# Shaping a nanobody against a TusA-related sulfurtransferase

The target's only tryptophan sits in a helix, near a methionine and an aspartate, at the site this nanobody was modelled against. The protein is a TusA-related sulfurtransferase from Candidatus Planktophila limnetica, or possibly one domain of it.

Target sequence: MKEIDARGLRCPQPIIELSKEVTFMQAGDQVMLHSDDPATEPDLVAWSRMTGNVFDKKSKDLFVITKLSER

Starting nanobody: EVQLAESGGGLVEPGGSLRLSCAASGRISDFDILGWGRQAPGKQRELVATIFSDGTTMYVDSVKGRFTISRDNAKNTVYLQMNSLKPEDTAVYYCNAARFRSGEPPTESWGQGTQVTVSS

Predicted starting complex, target first:
């Protein structure tokens, strides 16, 4: 599982880094996102709605994103 | 909400070229992610090319070396140059734009699409 260390980055940068890794991954692939920006979770909610990918918050600064196909 | 309007589609022979344009109602320099997706008959829509605000471009493997995404901020337009077209590139092509700002709802839009048909 790939990991993205976006700690220290601020909106929109964690989402941009995530998008660069996820956009052309295969369906079912996962990535960990490390981010300490309070904006990241609200941005992920919207990003998930737009892209069809899903995320699960594992801790304050850790998210697991799953690529779902079909976006 | 931004409005996106694609143009430039058409019928082309294999090996031919087309240039798609996407006109935006707002400033494209305000968007973090711009891109093109396509949907072939009976298939799900797939992203094929993406350009980020820092100028980085990414492509799905099936179009690398053949398609080029670009933008002209002064004209508020995103382009997709498609060369060496194949019948499997036949699809409706959609423009996409997304913007994220702290404390604001994100904005994401797709256009209505333009048909590209590559004859066999």
């Amino acid at each position: 599982m790939k990991e993205i260390d976006a700690r220290g980055l601020r909106c929109p940068q964690p989402i941009i880094e995530l998008s660069k890794e996820v956009t052309f991954m295969q369906a079912g692939d996962q990535v960990m996102l490390h981010s300490d920006d309070p904006a990241t979770e609200p941005d992920l909610v919207a990003w998930s709605r737009m892209t069809g990918n899903v995320f699960d918050k594992k801790s304050k600064d850790l998210f697991v994103i799953t690529k779902l196909s079909e976006r | 909400e931004v409005q996106l309007a694609e143009s430039g589609g058409g019928l082309v022979e294999p090996g031919g070229s087309l240039r798609l344009s996407c006109a935006a109602s707002g400033r494209i320099s305000d968007f973090d992610i711009l891109g093109w997706g396509r949907q072939a008959p009976g298939k799900q829509r797939e992203l094929v090319a993406t350009i980020f605000s820092d100028g980085t471009t990414m492509y799905v493997d099936s179009v690398k070396g053949r398609f080029t995404i670009s933008r002209d901020n002064a004209k508020n337009t995103v382009y997709l140059q498609m060369n060496s077209l194949k019948p499997e590139d036949t699809a409706v092509y959609y423009c996409n734009a997304a913007r994220f700002r702290s404390g604001e709802p994100p904005t994401e839009s797709w256009g209505q699409g333009t048909q590209v048909t590559v004859s066999s």

Every structure and every effect on binding here came from computation, not experiment. Numbering is sequential along each chain, rather than following an antibody scheme.

In the starting model, the nanobody's CDR2 lay along the target helix bearing Ile16, Lys20 and Phe24, while CDR3 reached the helix bearing Asp43, Trp47 and Met50. Each mutant was built on, and compared with, the best design so far, called the current lead. Replacements always refer to the nanobody.

## CDR3 and the patch around target Trp47

The first mutant combined I33Q in CDR1 with F100W in CDR3 and was predicted to bind much more tightly. Position 33 only grazed target Ser19, before and after. Phe100 had packed against target Pro12, Ile15, Asp43 and Trp47; the tryptophan left Pro12, kept the others and added Ile16, Ala46 and Met50. In CDR2, Asp54 and Thr56 gained hydrogen bonds to target Gln13 and Lys20, respectively. The larger indole probably covered this mostly nonpolar patch better, although neither replacement was tested alone. Both were carried forward.

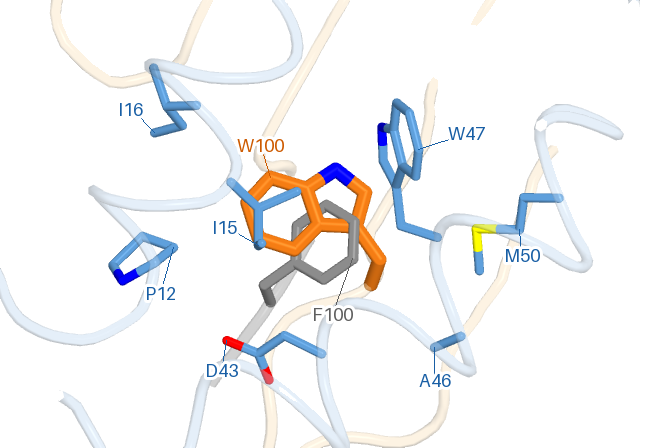
F100W near target Ile15, Ile16, Trp47 and Met50, with the old side chain in gray, the new one in orange and target residues in blue. The close-ups each come from a single predicted structure, whose polar contacts are dashed; the text counts only contacts that most of the models share.

## Charged and polar positions across the CDRs

D54N with R99K was computed to be highly unfavorable. Asp54 had formed a salt bridge with target Lys20 as well as its hydrogen bond to Gln13, whereas Arg99 in CDR3 only brushed target Met50. The mutant could not be placed reliably, so its contacts were unknown. Removing the charge that paired with Lys20 was a plausible cause.

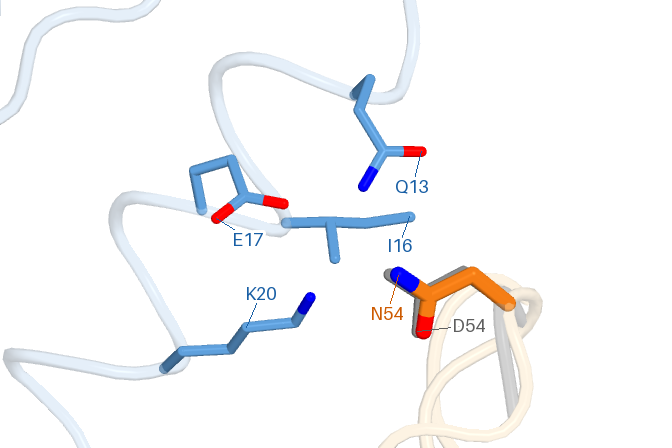
D54N, overlaid on the earlier design's pose, beside target Gln13, Glu17 and Lys20.

On its own, D32Y in CDR1 was expected to reduce affinity sharply. Asp32 had rested against target Pro12, but the tyrosine lay against Ile16 and Met50 instead. Nanobody Trp100 lost those same residues, and Asp54 lost its hydrogen bond to Gln13. The new ring seemed to compete for surface that the tryptophan already covered.

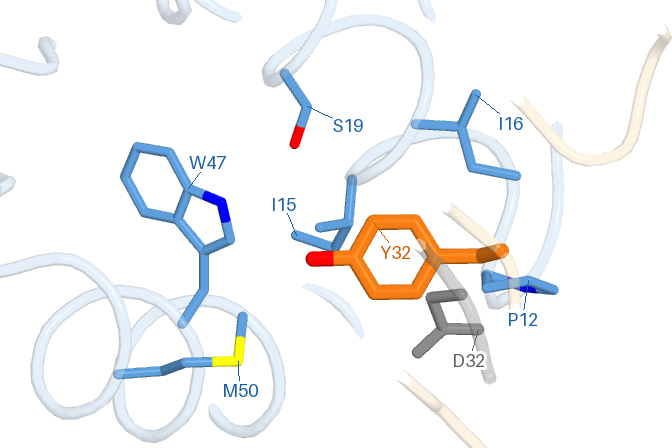
D32Y with target Pro12, Ile16, Trp47 and Met50.

Pairing T56I with E108Y was predicted to impair binding severely. Thr56 had both packed against and hydrogen-bonded to target Lys20, and isoleucine lacks a hydroxyl for such a bond. Glu108 in CDR3 made only marginal contact with target Met50 in the current lead, though it had paired with Arg71 in the starting model. With no dependable pose for the mutant, the two effects could not be separated.

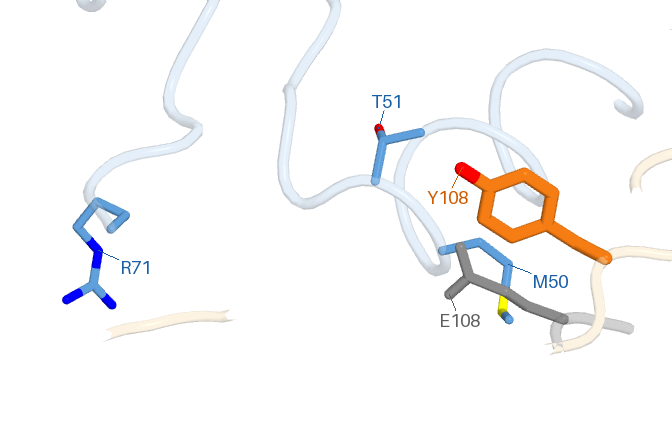
E108Y near target Met50, Thr51 and Arg71.

## CDR2 and CDR3 across the two helices

The mutant carrying D54T and W100F was predicted to bind far more weakly. It gave up both the carboxylate that paired with target Lys20 and the indole that spanned Ile16 to Met50. Its position on the target was uncertain, and either loss could have been responsible.

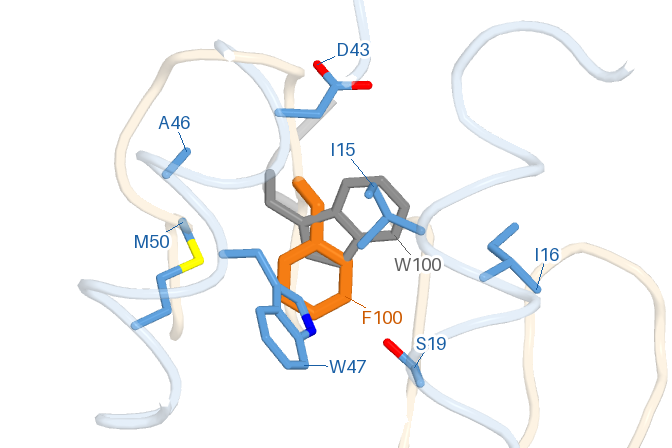
W100F, overlaid on the earlier design's pose, among target Ile15, Ile16, Trp47 and Met50.

For M58Y with R99Y, the computed effect was strongly unfavorable. Met58 in CDR2 had packed against target Lys20 and Phe24, while Arg99 was peripheral, close to Met50. A rigid tyrosine may have fitted poorly where the flexible methionine had been, but no convincing complex emerged to check this against.

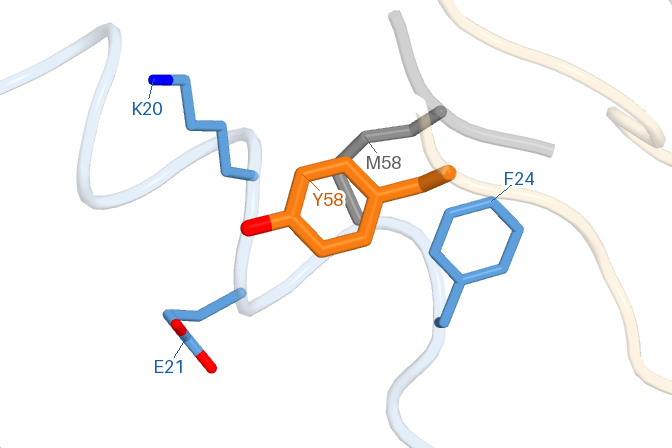
M58Y beside target Lys20, Glu21 and Phe24.

Combining W100F and S102D was expected to reduce affinity greatly. Phenylalanine kept target Ile15, Trp47 and Met50 but lost Ile16, Asp43 and Ala46. Ser102 in CDR3 had hydrogen-bonded to target Asp43 through both backbone and side chain; aspartate retained only the backbone bond and put a negative charge beside another. Both the smaller ring and the lost hydroxyl could have contributed.

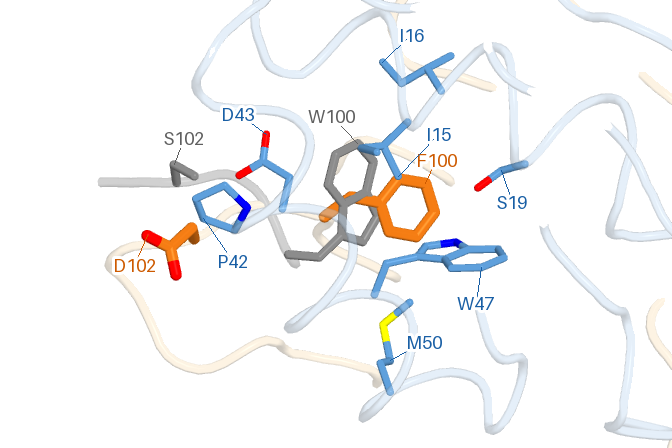
W100F and S102D with target Ile15, Ile16, Asp43, Trp47 and Met50.

The single replacement F52N was predicted to impair binding substantially. Phe52 in CDR2 had lain across target Ile16, Ser19 and Lys20, whereas asparagine reached only Ile16. Nanobody Trp100 also lost its contact with Ile16. A small polar amide was apparently a poor substitute for a ring covering the helix face, probably including the hydrocarbon stem of the lysine.

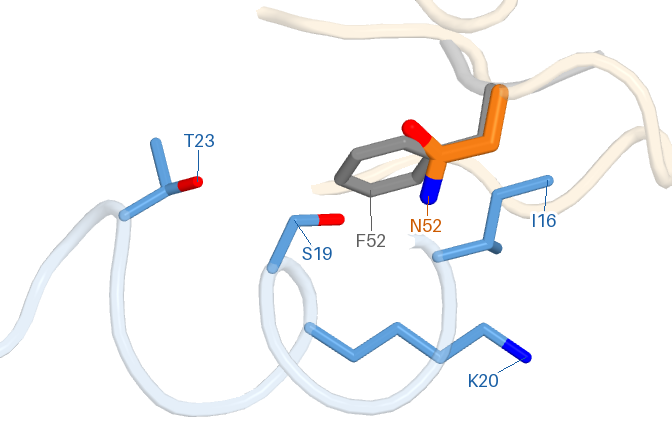
F52N facing target Ile16, Ser19, Lys20 and Thr23.

## The neighbors of nanobody Trp100

D32G together with P106L gave a mutant predicted to bind much more weakly. Glycine lost the packing against target Pro12 and merely skimmed Ile16. In CDR3, Pro106 had contacted target Ala46 and Met50, while leucine contacted Trp47 and Met50. Trp100 lost Asp43 and Ala46, and Asp54 lost its hydrogen bond to Gln13. Removing a proline and adding a glycine may have loosened the loops that positioned these residues.

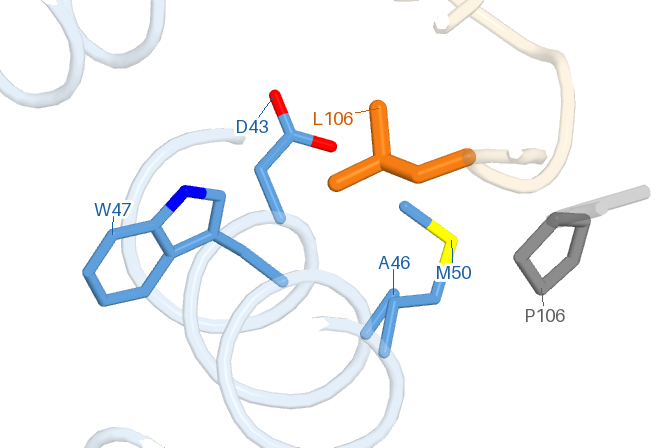
P106L near target Asp43, Ala46, Trp47 and Met50.

A mutant with D32N and A98H was also computed to be very unfavorable. Asn32 kept only a faint contact with target Pro12. Ala98 in CDR3 had made no consistent contact, and the histidine reached target Met50, but Trp100 again lost Asp43 and Ala46. As with Tyr32, added bulk near Met50 may have disturbed the tryptophan.

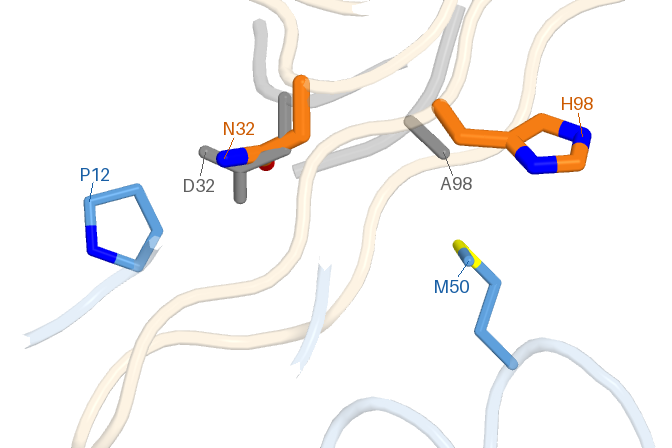
D32N and A98H with target Pro12 and Met50.

## The rim near target Phe24

Y59T in CDR2 with T107S in CDR3 was expected to enhance affinity. Position 59 barely met target Phe24 and position 107 barely met Met50, with either the old or the new side chains. The contacts therefore did not explain the gain. Both replacements joined the current lead.

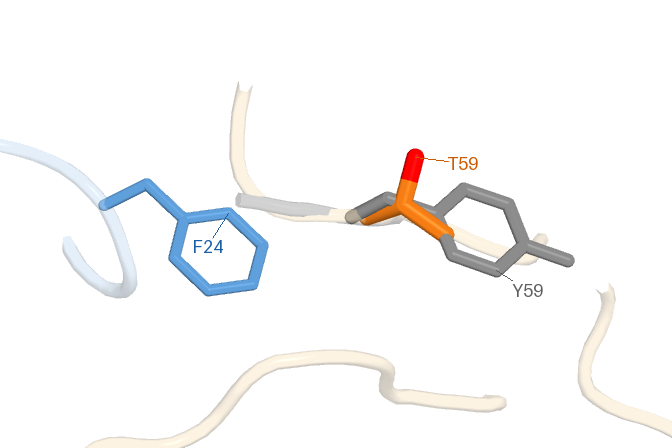
Y59T beside target Phe24.

M58I alone was predicted to improve binding. Isoleucine preserved the methionine's packing against target Lys20 and Phe24 and added Thr23. Its compact, branched side chain probably fitted this stretch of helix more snugly while staying nonpolar. The replacement was kept.

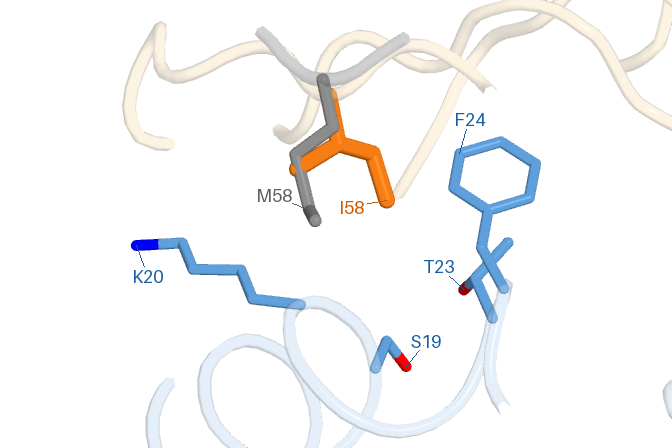
M58I against target Lys20, Thr23 and Phe24.

The combination of D32E and T59E was computed to be unfavorable. Asp32 had only light contact with target Pro12 and Ile16 in this lead, and the longer glutamate packed against Pro12. Glu59 stayed at the fringe of Phe24, but its neighbor Ile58 lost contact with Lys20. That loss may have outweighed any benefit at Pro12.

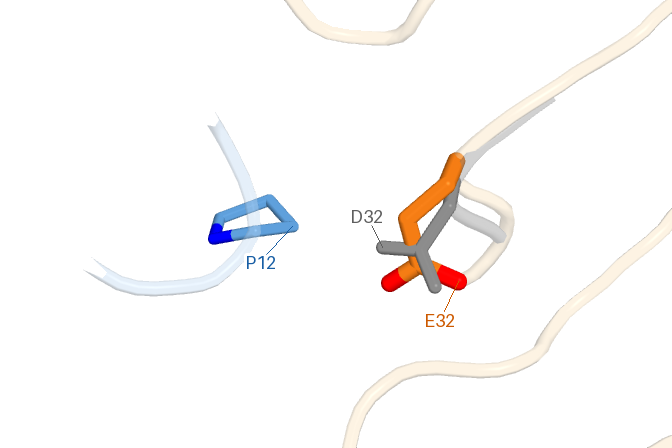
D32E next to target Pro12.

With I58H and S107T, the nanobody was predicted to bind far more weakly. Histidine held on to target Phe24 but lost Lys20 and Thr23, and Trp100 lost Ile16. Position 107 remained at the edge of Met50. The contacts pointed mainly to a poor fit for the polar ring at 58, although the return to Thr107 could have played a part.

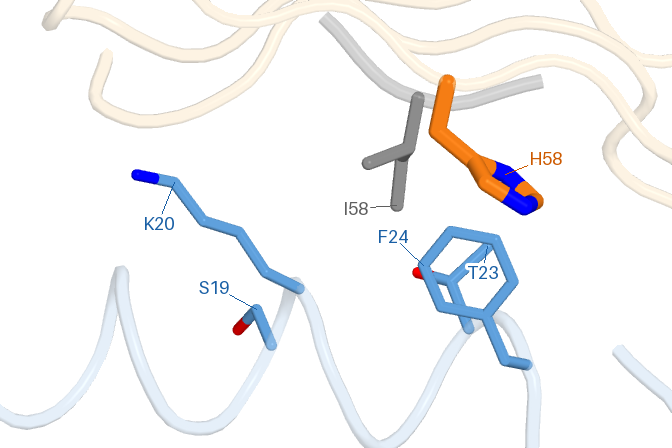
I58H with target Lys20, Thr23 and Phe24.

## The helix face around target Lys20

D54N, this time with S107T, was expected to reduce affinity markedly. Asn54 kept the hydrogen bond to target Gln13 and gained packing on Ile16, but the salt bridge to Lys20 was gone. Thr56 also lost its hydrogen bond to Lys20, and framework Val60 lost target Phe24, while position 107 still only grazed Met50. Neutralizing Asp54 removed a like-charge approach to target Glu17, yet the pairing with Lys20 appeared to matter more.

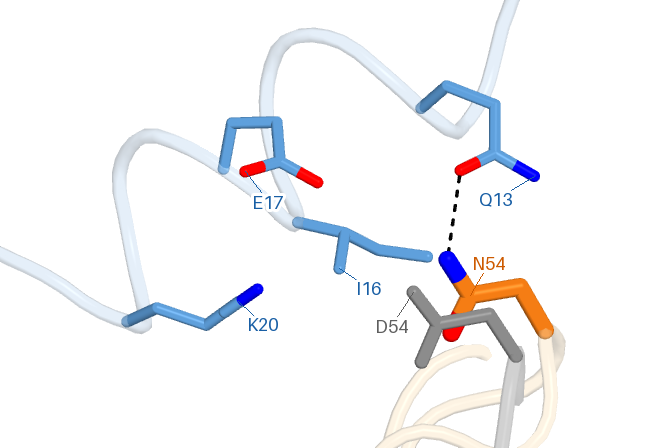
D54N beside target Gln13, Ile16, Glu17 and Lys20.

D32F combined with F52I was predicted to impair binding heavily. Asp32 had been a light contact near target Pro12 and Ile16, while Phe52 covered Ile16, Ser19 and Lys20. The mutant had no trustworthy pose. The earlier single replacements suggested two possible causes: an aromatic ring intruding at 32 and the loss of one at 52.

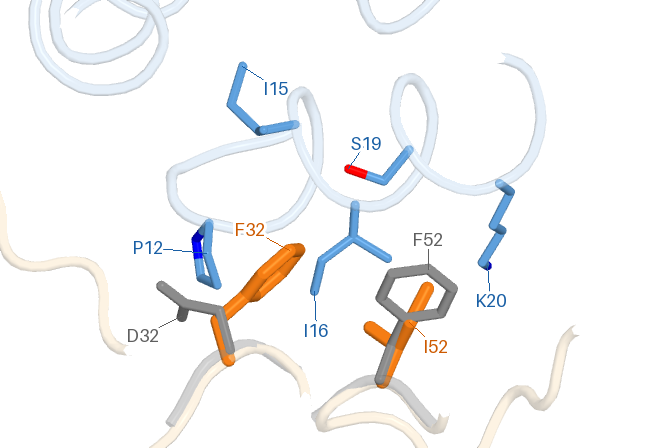
F52I and D32F, overlaid on the earlier design's pose, with target Pro12, Ile16, Ser19 and Lys20.

## What the predictions favor at this site

The best design carried I33Q, M58I, Y59T, F100W and T107S. It was predicted to bind much more tightly than the starting nanobody, with a confidently modelled interface.

Final nanobody: EVQLAESGGGLVEPGGSLRLSCAASGRISDFDQLGWGRQAPGKQRELVATIFSDGTTITVDSVKGRFTISRDNAKNTVYLQMNSLKPEDTAVYYCNAARWRSGEPPSESWGQGTQVTVSS

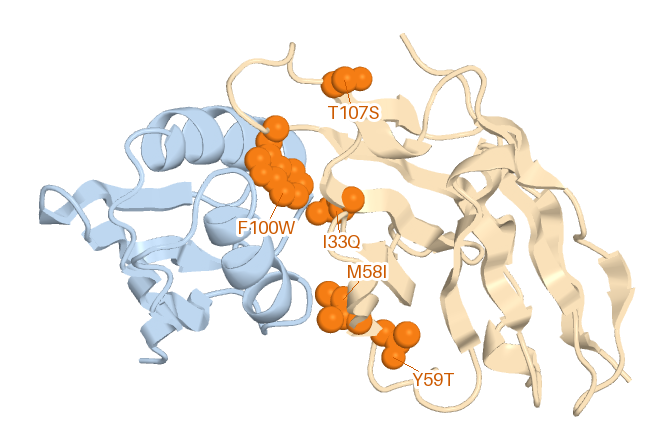
The whole final complex, with the target in pale blue, the nanobody in pale orange and side chains that differ from the start as orange spheres.

In CDR3, the predictions favored a large aromatic, tryptophan, at position 100, spanning target Ile15, Ile16, Ala46, Trp47 and Met50. Around it, Ser102 offered a small hydrogen-bond donor to target Asp43, Pro106 packed on Ala46, and Glu108 paired with Arg71 in the final model.

Along the other helix, they favored an aromatic ring at 52 over target Ile16, Ser19 and Lys20, with a carboxylate at 54 and a hydroxyl at 56 to meet Lys20. A branched aliphatic residue at 58 suited Thr23 and Phe24, with Val60 alongside. Single replacements supported the preferences at 52 and 58; the others rested on paired replacements and modelled contacts.

The changes to avoid, on these predictions, were shrinking the rings at 52 and 100, neutralizing Asp54, placing a ring at 58 or putting an acid opposite target Asp43. No mutant that replaced Asp32 improved on its lead, and added bulk at 32 or 98 came with lost packing for Trp100, so a new contact was not worth having if it displaced the tryptophan.